The target is 2-C-methyl-D-erythritol 4-phosphate cytidylyltransferase from Chlamydia abortus.

Target sequence: MYGVSMDPKCSLILLSGGKGERFGANQPKQYLPFRGEPLILHALNMALRIPEISEIIVVCDVNYESIFEGYPVKFARPGTRRQDSVFSGLQQVANPWVLVHDGVRPFIYPDEVTELVTAAYQTGAATLVSNVPYTIKQRDPVKTLDRDALSIVHTPQCIKTQILLEGLERANQERITLVDDTQAAELLNLPVALVFNKHPQIKVTYPEDLTLAHALL

Starting minibinder: QVTEEEAVRAVYMVRDYGFSLEQIREASRGLLADQGIEVRFEDSDDFEDIIRKIREAYERARNQ

Co-folded model of the target and the binder:
Amino acid sequence: MYGVSMDPKCSLILLSGGKGERFGANQPKQYLPFRGEPLILHALNMALRIPEISEIIVVCDVNYESIFEGYPVKFARPGTRRQDSVFSGLQQVANPWVLVHDGVRPFIYPDEVTELVTAAYQTGAATLVSNVPYTIKQRDPVKTLDRDALSIVHTPQCIKTQILLEGLERANQERITLVDDTQAAELLNLPVALVFNKHPQIKVTYPEDLTLAHALL
Amino acid sequence: QVTEEEAVRAVYMVRDYGFSLEQIREASRGLLADQGIEVRFEDSDDFEDIIRKIREAYERARNQ
Repeated sequence: MYGVSMDPKCSLILLSGGKGERFGANQPKQYLPFRGEPLILHALNMALRIPEISEIIVVCDVNYESIFEGYPVKFARPGTRRQDSVFSGLQQVANPWVLVHDGVRPFIYPDEVTELVTAAYQTGAATLVSNVPYTIKQRDPVKTLDRDALSIVHTPQCIKTQILLEGLERANQERITLVDDTQAAELLNLPVALVFNKHPQIKVTYPEDLTLAHALL
Repeated sequence: QVTEEEAVRAVYMVRDYGFSLEQIREASRGLLADQGIEVRFEDSDDFEDIIRKIREAYERARNQ
């Protein structure tokens, strides 16, 4: 029975604790206007239409909860590091599988989520990736890397809730700062599936990225 | 708020990604509208016209 989504239920952790330091403003970049409303609401509205997502946890400062008024979401507080915010969100998760998505990424696509969930069910963890389009040099020693052996990591990422919890605990014990969510599985010597993007992805890092986000609509 | 220089850099970036002039015009109008800045492009506006009109729109907004 293909595509029967009656059982595949994921919680989405939508991360919104970032301060937006690179914009040089006091307003966090996930809340900057995009098509007339805060950027993060674009991803949230897309996620609400994804059948595999049965609950959404927004990890944000309490002062920004009003942005989500009327949305069917739970809240959690940000931590000091990205992984601490993920851990905080995990305390609200009711499903055995979790998707984690950066609030500064306005796009989350149903076809990519379906593939991520399918891959994660088979391997325990899966991440959205794209090919490296540019030559990459290691800095010291100077060396050209084989970009065909490398991938750019994006969110969403899908991982079994228990794997993420155990991996975060391992990272804490070993004093490791994780750079993405599926690295939690790597710390436990578990495989991570790579799911190649079907759509352009953008993380709004600088103000000019907002124009690119507009162009990608 | 997105500054004039950030908006101009973004137009160069969108062009470098290979978007059409029409897409660049639409994206730029959307960005400026989010800033409360009105700008109107014509179908004949080329890349330099787009940049010029963005700068003029920011100039008008500063003088308000």

Nothing here was measured: the structures and their effects on binding are all computed predictions.

The first variant makes two edits to the binder, V2M in the N-terminal loop and A10N in helix 1. The starting design has no reliable placement on the target, so neither old residue has assignable contacts. The pair is predicted to be slightly affinity-enhancing, and it becomes the working design. The placement is still uncertain, so there is no structural explanation to offer.

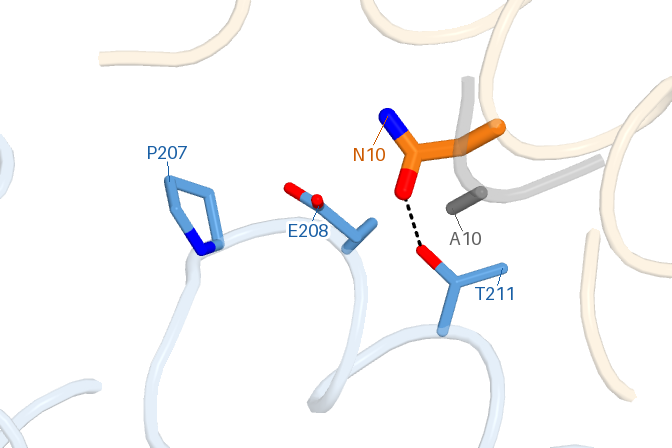
A10N near target P207, E208 and T211, with the old side chain in gray, the new one in orange and target residues in blue. Dashes in these pictures mark polar contacts in a single prediction; the discussion ignores those that don't recur across predictions.

Next come N10H and, in helix 2, Q23F, again at residues with no trustworthy contacts. The predicted direction for binding is downward. This variant also fails to dock convincingly, so we cannot blame either new ring, and both edits are dropped.

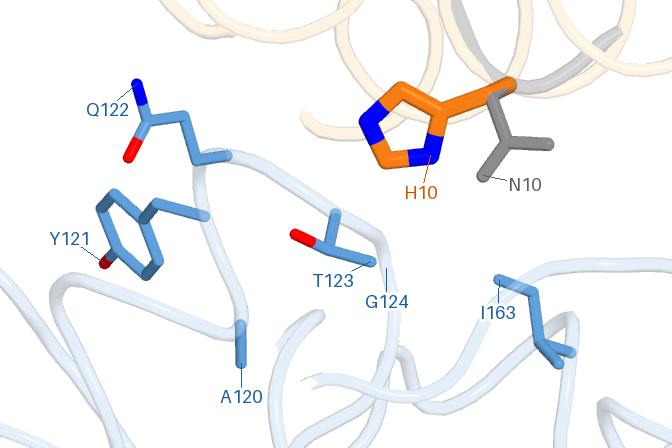
N10H, with the old binder laid onto the new pose, near target A120, Y121, Q122, T123, G124 and I163.

N10G and Y17R both alter helix 1, where the old residues still have no defined partners. In their presence, predicted binding appears greatly enhanced, and both are carried forward. The binder now takes a definite position: G10 just grazes target E208 and T211, and R17 rests against target L212. Removing the side chain at position 10 plausibly lets helix 1 approach the target helix more closely than alanine, asparagine or histidine allows, although R17 may share the credit.

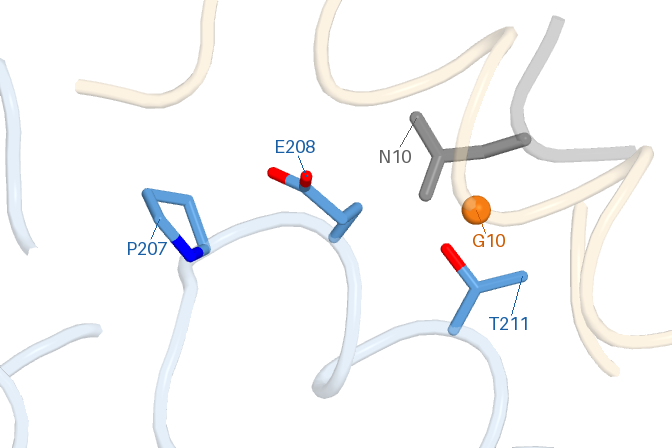
N10G beside target P207, E208 and T211.

The next variant pairs R9N with F19M. Binder R9 lies against target E208 and forms a salt bridge with it, while F19, in the loop after helix 1, covers target L212, A215 and L216. The computed verdict is a loss, so the working design stands. N9 only brushes E208 and M19 keeps only A215, though binder E6 now leans on E208. The short, neutral asparagine cannot replace the charge pair, and methionine covers less of the hydrophobic patch than the ring does. Either could account for the loss.

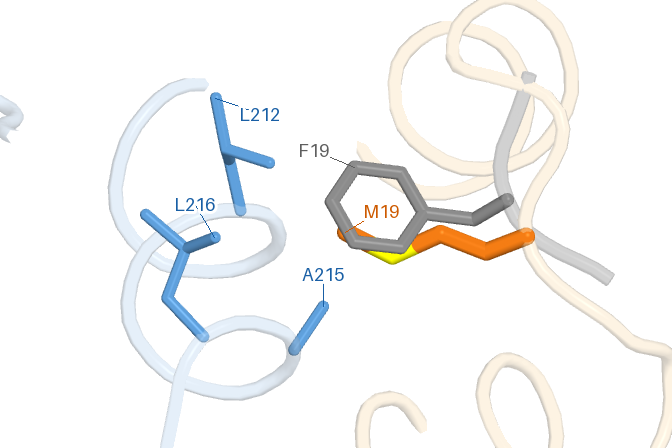
F19M with target L212, A215 and L216.

E6F replaces a helix 1 glutamate that sits on target P207, close to the like charge of target E208. With this edit, the binder is expected to bind about equally well, and E6 stays. F6 keeps the proline contact, and binder Q1 picks up target L32. Removing a repulsion ought to help, so perhaps this one costs little, with binder R9 nearby to offset it.

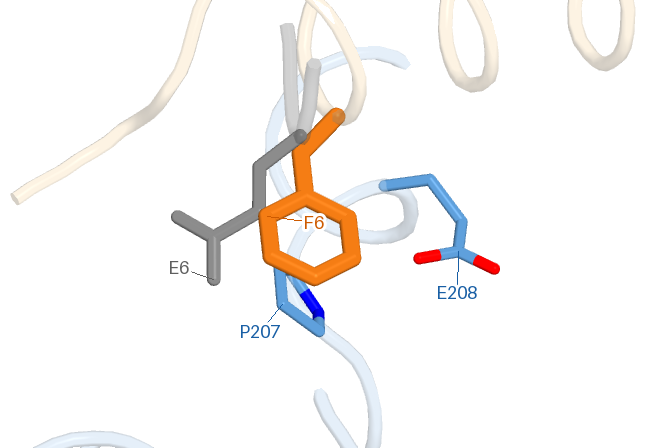
E6F next to target P207 and E208.

M13Y and G30L put larger side chains on helices 1 and 2. Binder M13 rests on target E208, and G30 makes only glancing contact with target H214. The variant is predicted to be affinity-lowering and is set aside. Y13 contacts target E208, D209 and L212 and hydrogen-bonds to D209, while L30 reaches target R35 and H214. However, binder R9 loses both its packing and its salt bridge with E208, and E6 is no longer near that charge. The added bulk may shift the binder enough to cost more than the new contacts repay.

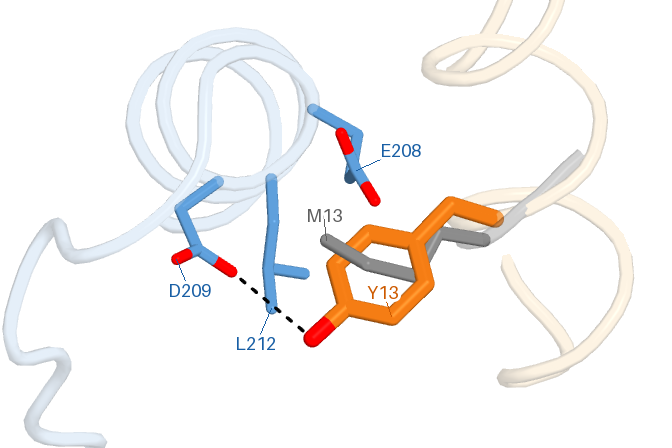
M13Y with target E208, D209 and L212.

Q23K in helix 2 and D49T in helix 3 change residues that have no consistent contact with the target. Predicted binding moves slightly upward, and both edits join the working design. K23 now lies against target A215, presumably through the hydrocarbon part of its side chain, while T49 stays out of the interface. That contact could explain a small gain, but so could the binder's reduced negative charge, to which both edits contribute.

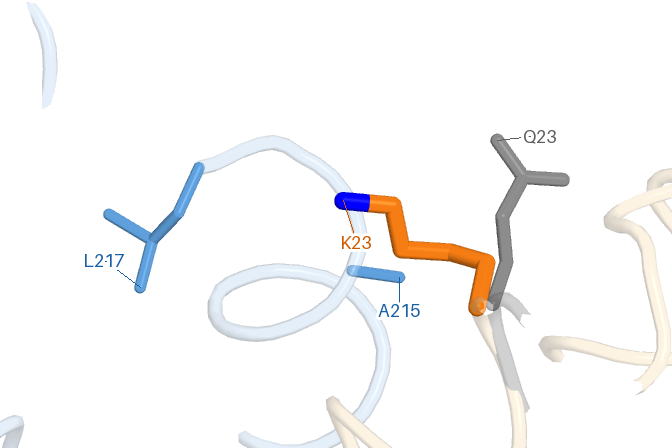
Q23K near target A215 and L217.

M13K, on its own, replaces the methionine resting on target E208. In its presence, modelled binding appears essentially unaffected, so M13 remains. The lysine keeps that contact and adds a salt bridge to target D209. Elsewhere, binder Q1 gains target L32 and P33, and binder D34 gains packing against target R35. A surface salt bridge often does little more than repay the cost of desolvating and ordering its partners, which may be the case here.

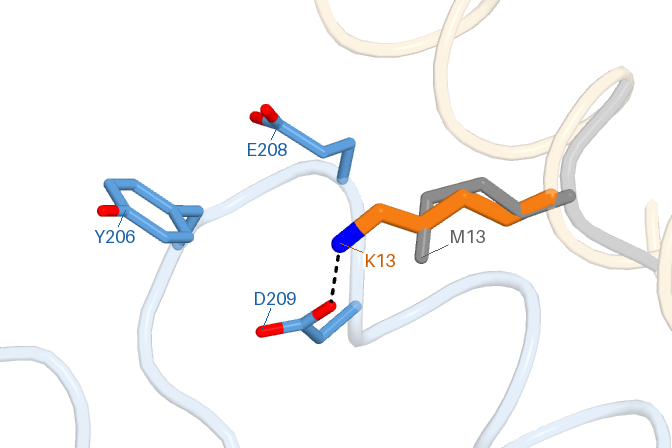
M13K alongside target Y206, E208 and D209.

V11T and R17L are both in helix 1, where V11 skims target T211 and R17 lies on target L212. The computed verdict is neutral, and neither is adopted. T11 and L17 make the same contacts as the residues they replace. Around them, binder R9 and M13 stop packing against target E208, and M13 moves onto L212. Binder E6 leaves the E208 charge and meets target F23, and Q1 makes a backbone hydrogen bond with target G24. Since leucine can stand in for arginine, position 17 probably contributes more through packing than through charge.

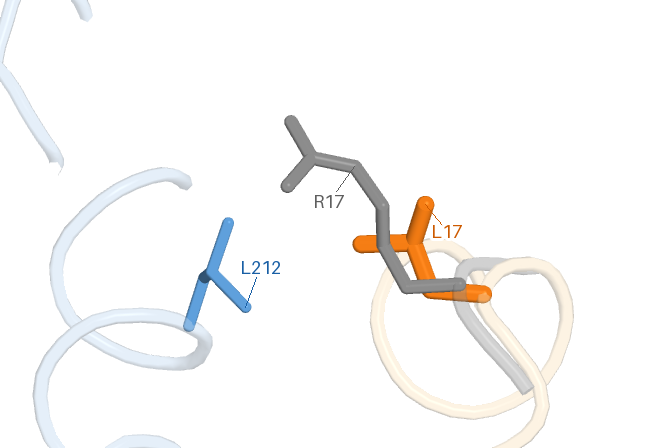
R17L against target L212.

G10L comes with D34N. Binder G10 lightly touches target E208 and T211. Binder D34, in helix 2, nestles against target P33 and F34 and hydrogen-bonds to target H214 and the backbone of R35 and G36. With these edits, the binder is expected to bind far worse, and they are discarded. The variant has no reliable placement at all. Leucine may not fit where the helices approach each other, and asparagine trades a charged acceptor oxygen for a donor group in a closely hydrogen-bonded site. The two effects cannot be separated.

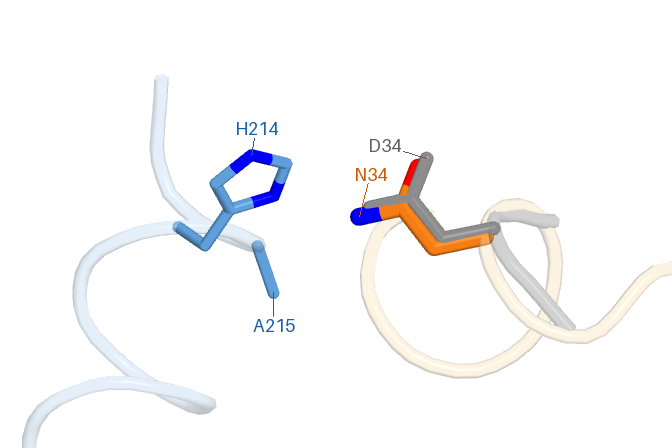
D34N, with the old binder laid onto the new pose, near target H214 and A215.

M13R and K23Q replace residues that contact target E208 and A215, respectively. The combination is predicted to be affinity-preserving, and the working design is unchanged. R13 keeps the packing and forms salt bridges with target E208 and D209, while Q23 lets go of A215. Binder E6 also gains target F23, and D34 packs against target R35. A small gain and a small loss may cancel, or both edits may matter little, which would fit the neutral result for M13K.

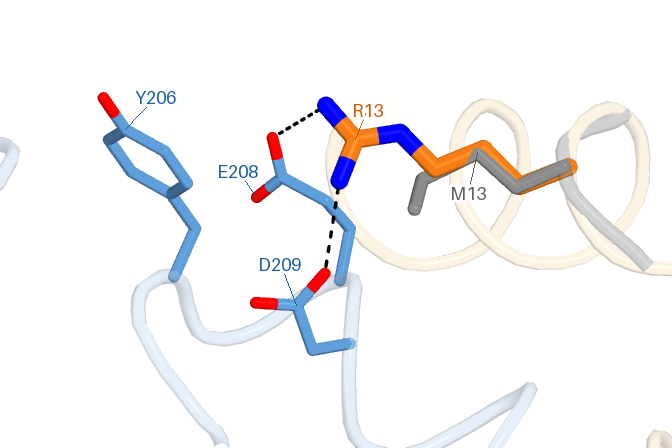
M13R with target Y206, E208 and D209.

M13T shortens the side chain on target E208, and D34E lengthens the one held between target H214 and the loop from P33 to G36. Predicted binding goes sharply downward, and neither edit is kept. T13 contacts target L212 instead of E208. E34 retains the loop contacts but packs against H214 without hydrogen-bonding to it. Binder R9 loses its hold on E208, E6 moves away from that charge, and Q1 gains a backbone hydrogen bond with target F23. The extra methylene may push the binder out of register, though the β-branched threonine could also disturb helix 1.

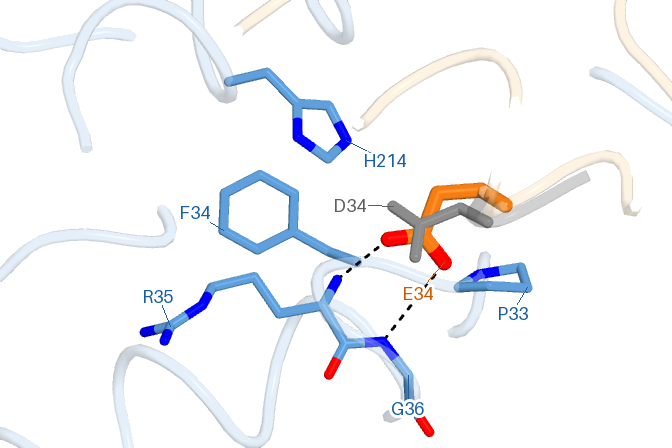
D34E among target P33, F34, R35, G36 and H214.

M2V restores the starting residue where methionine lies against target P207 and L210. In its presence, predicted binding appears slightly enhanced, and the edit is carried forward. Valine only grazes those two residues, so the contacts do not explain the gain. The result does caution against crediting methionine for the first variant's improvement, although the background is now different.

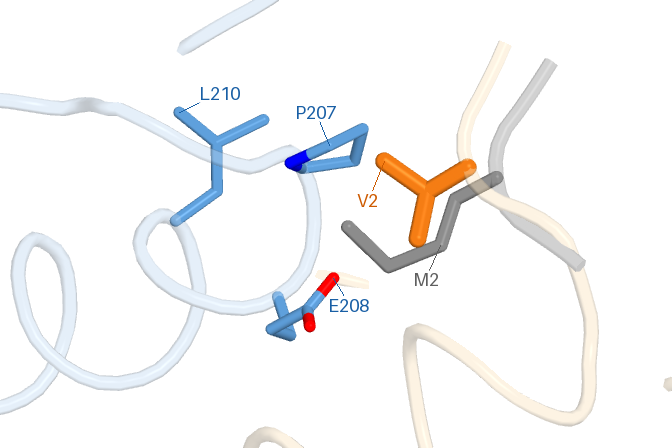
M2V near target P207, E208 and L210.

K23T and L31Q alter helix 2, where K23 touches target A215 and L31 sits among target L210, T211 and H214. The computed verdict is neutral, so both old residues stay. T23 and Q31 keep the same partners. Binder V2 settles onto target P207, and target R22 gains a backbone hydrogen bond from binder Q1 and a salt bridge with E6. Glutamine seems able to fill the leucine's space, though these added contacts could be masking a cost.

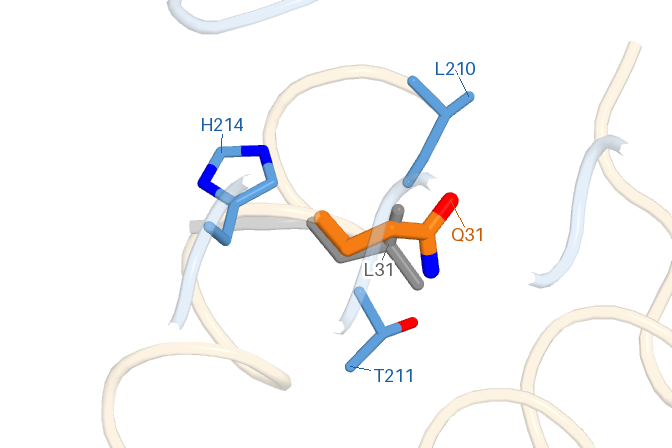
L31Q with target L210, T211 and H214.

The best design overall is the working design after M2V. It differs from the start by A10G, Y17R, Q23K and D49T, has a confidently modelled interface, and is predicted to bind far better.

Final sequence: QVTEEEAVRGVYMVRDRGFSLEKIREASRGLLADQGIEVRFEDSDDFETIIRKIREAYERARNQ

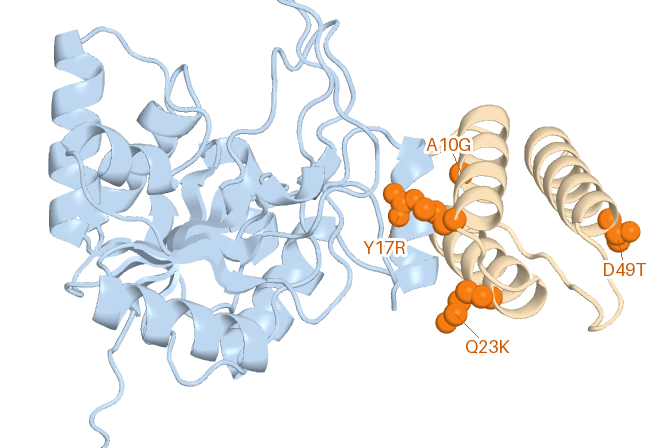
The whole final complex, with the target in pale blue, the binder in pale orange and side chains that differ from the start as orange spheres.

The predictions favor a binder that lays two helices against the target helix running from P207 to L216. Glycine at binder position 10 and arginine at 17 arrive together in the largest gain. Position 10 probably needs minimal bulk, and position 17 a side chain that packs against target L212, as leucine also does. Binder V14, F19 and A27 supply nonpolar cover around target L212 and A215, with K23 at the edge. L31 fills the space by target L210, T211 and H214, where glutamine is tolerated too.

Two polar anchors look worth preserving: binder D34, which ties target H214 to the backbone of R35 and G36, and binder R9, whose salt bridge with target E208 is missing from every poorer variant that still docks. Extra salt bridges from position 13 and removal of the charge at position 6 bring no clear predicted benefit. The predictions disfavor bulk at position 10, enlarging 13 and 30 together, replacing R9 and F19 with less extensive contacts, and even conservative substitutions for D34, though each of these warnings rests on paired edits.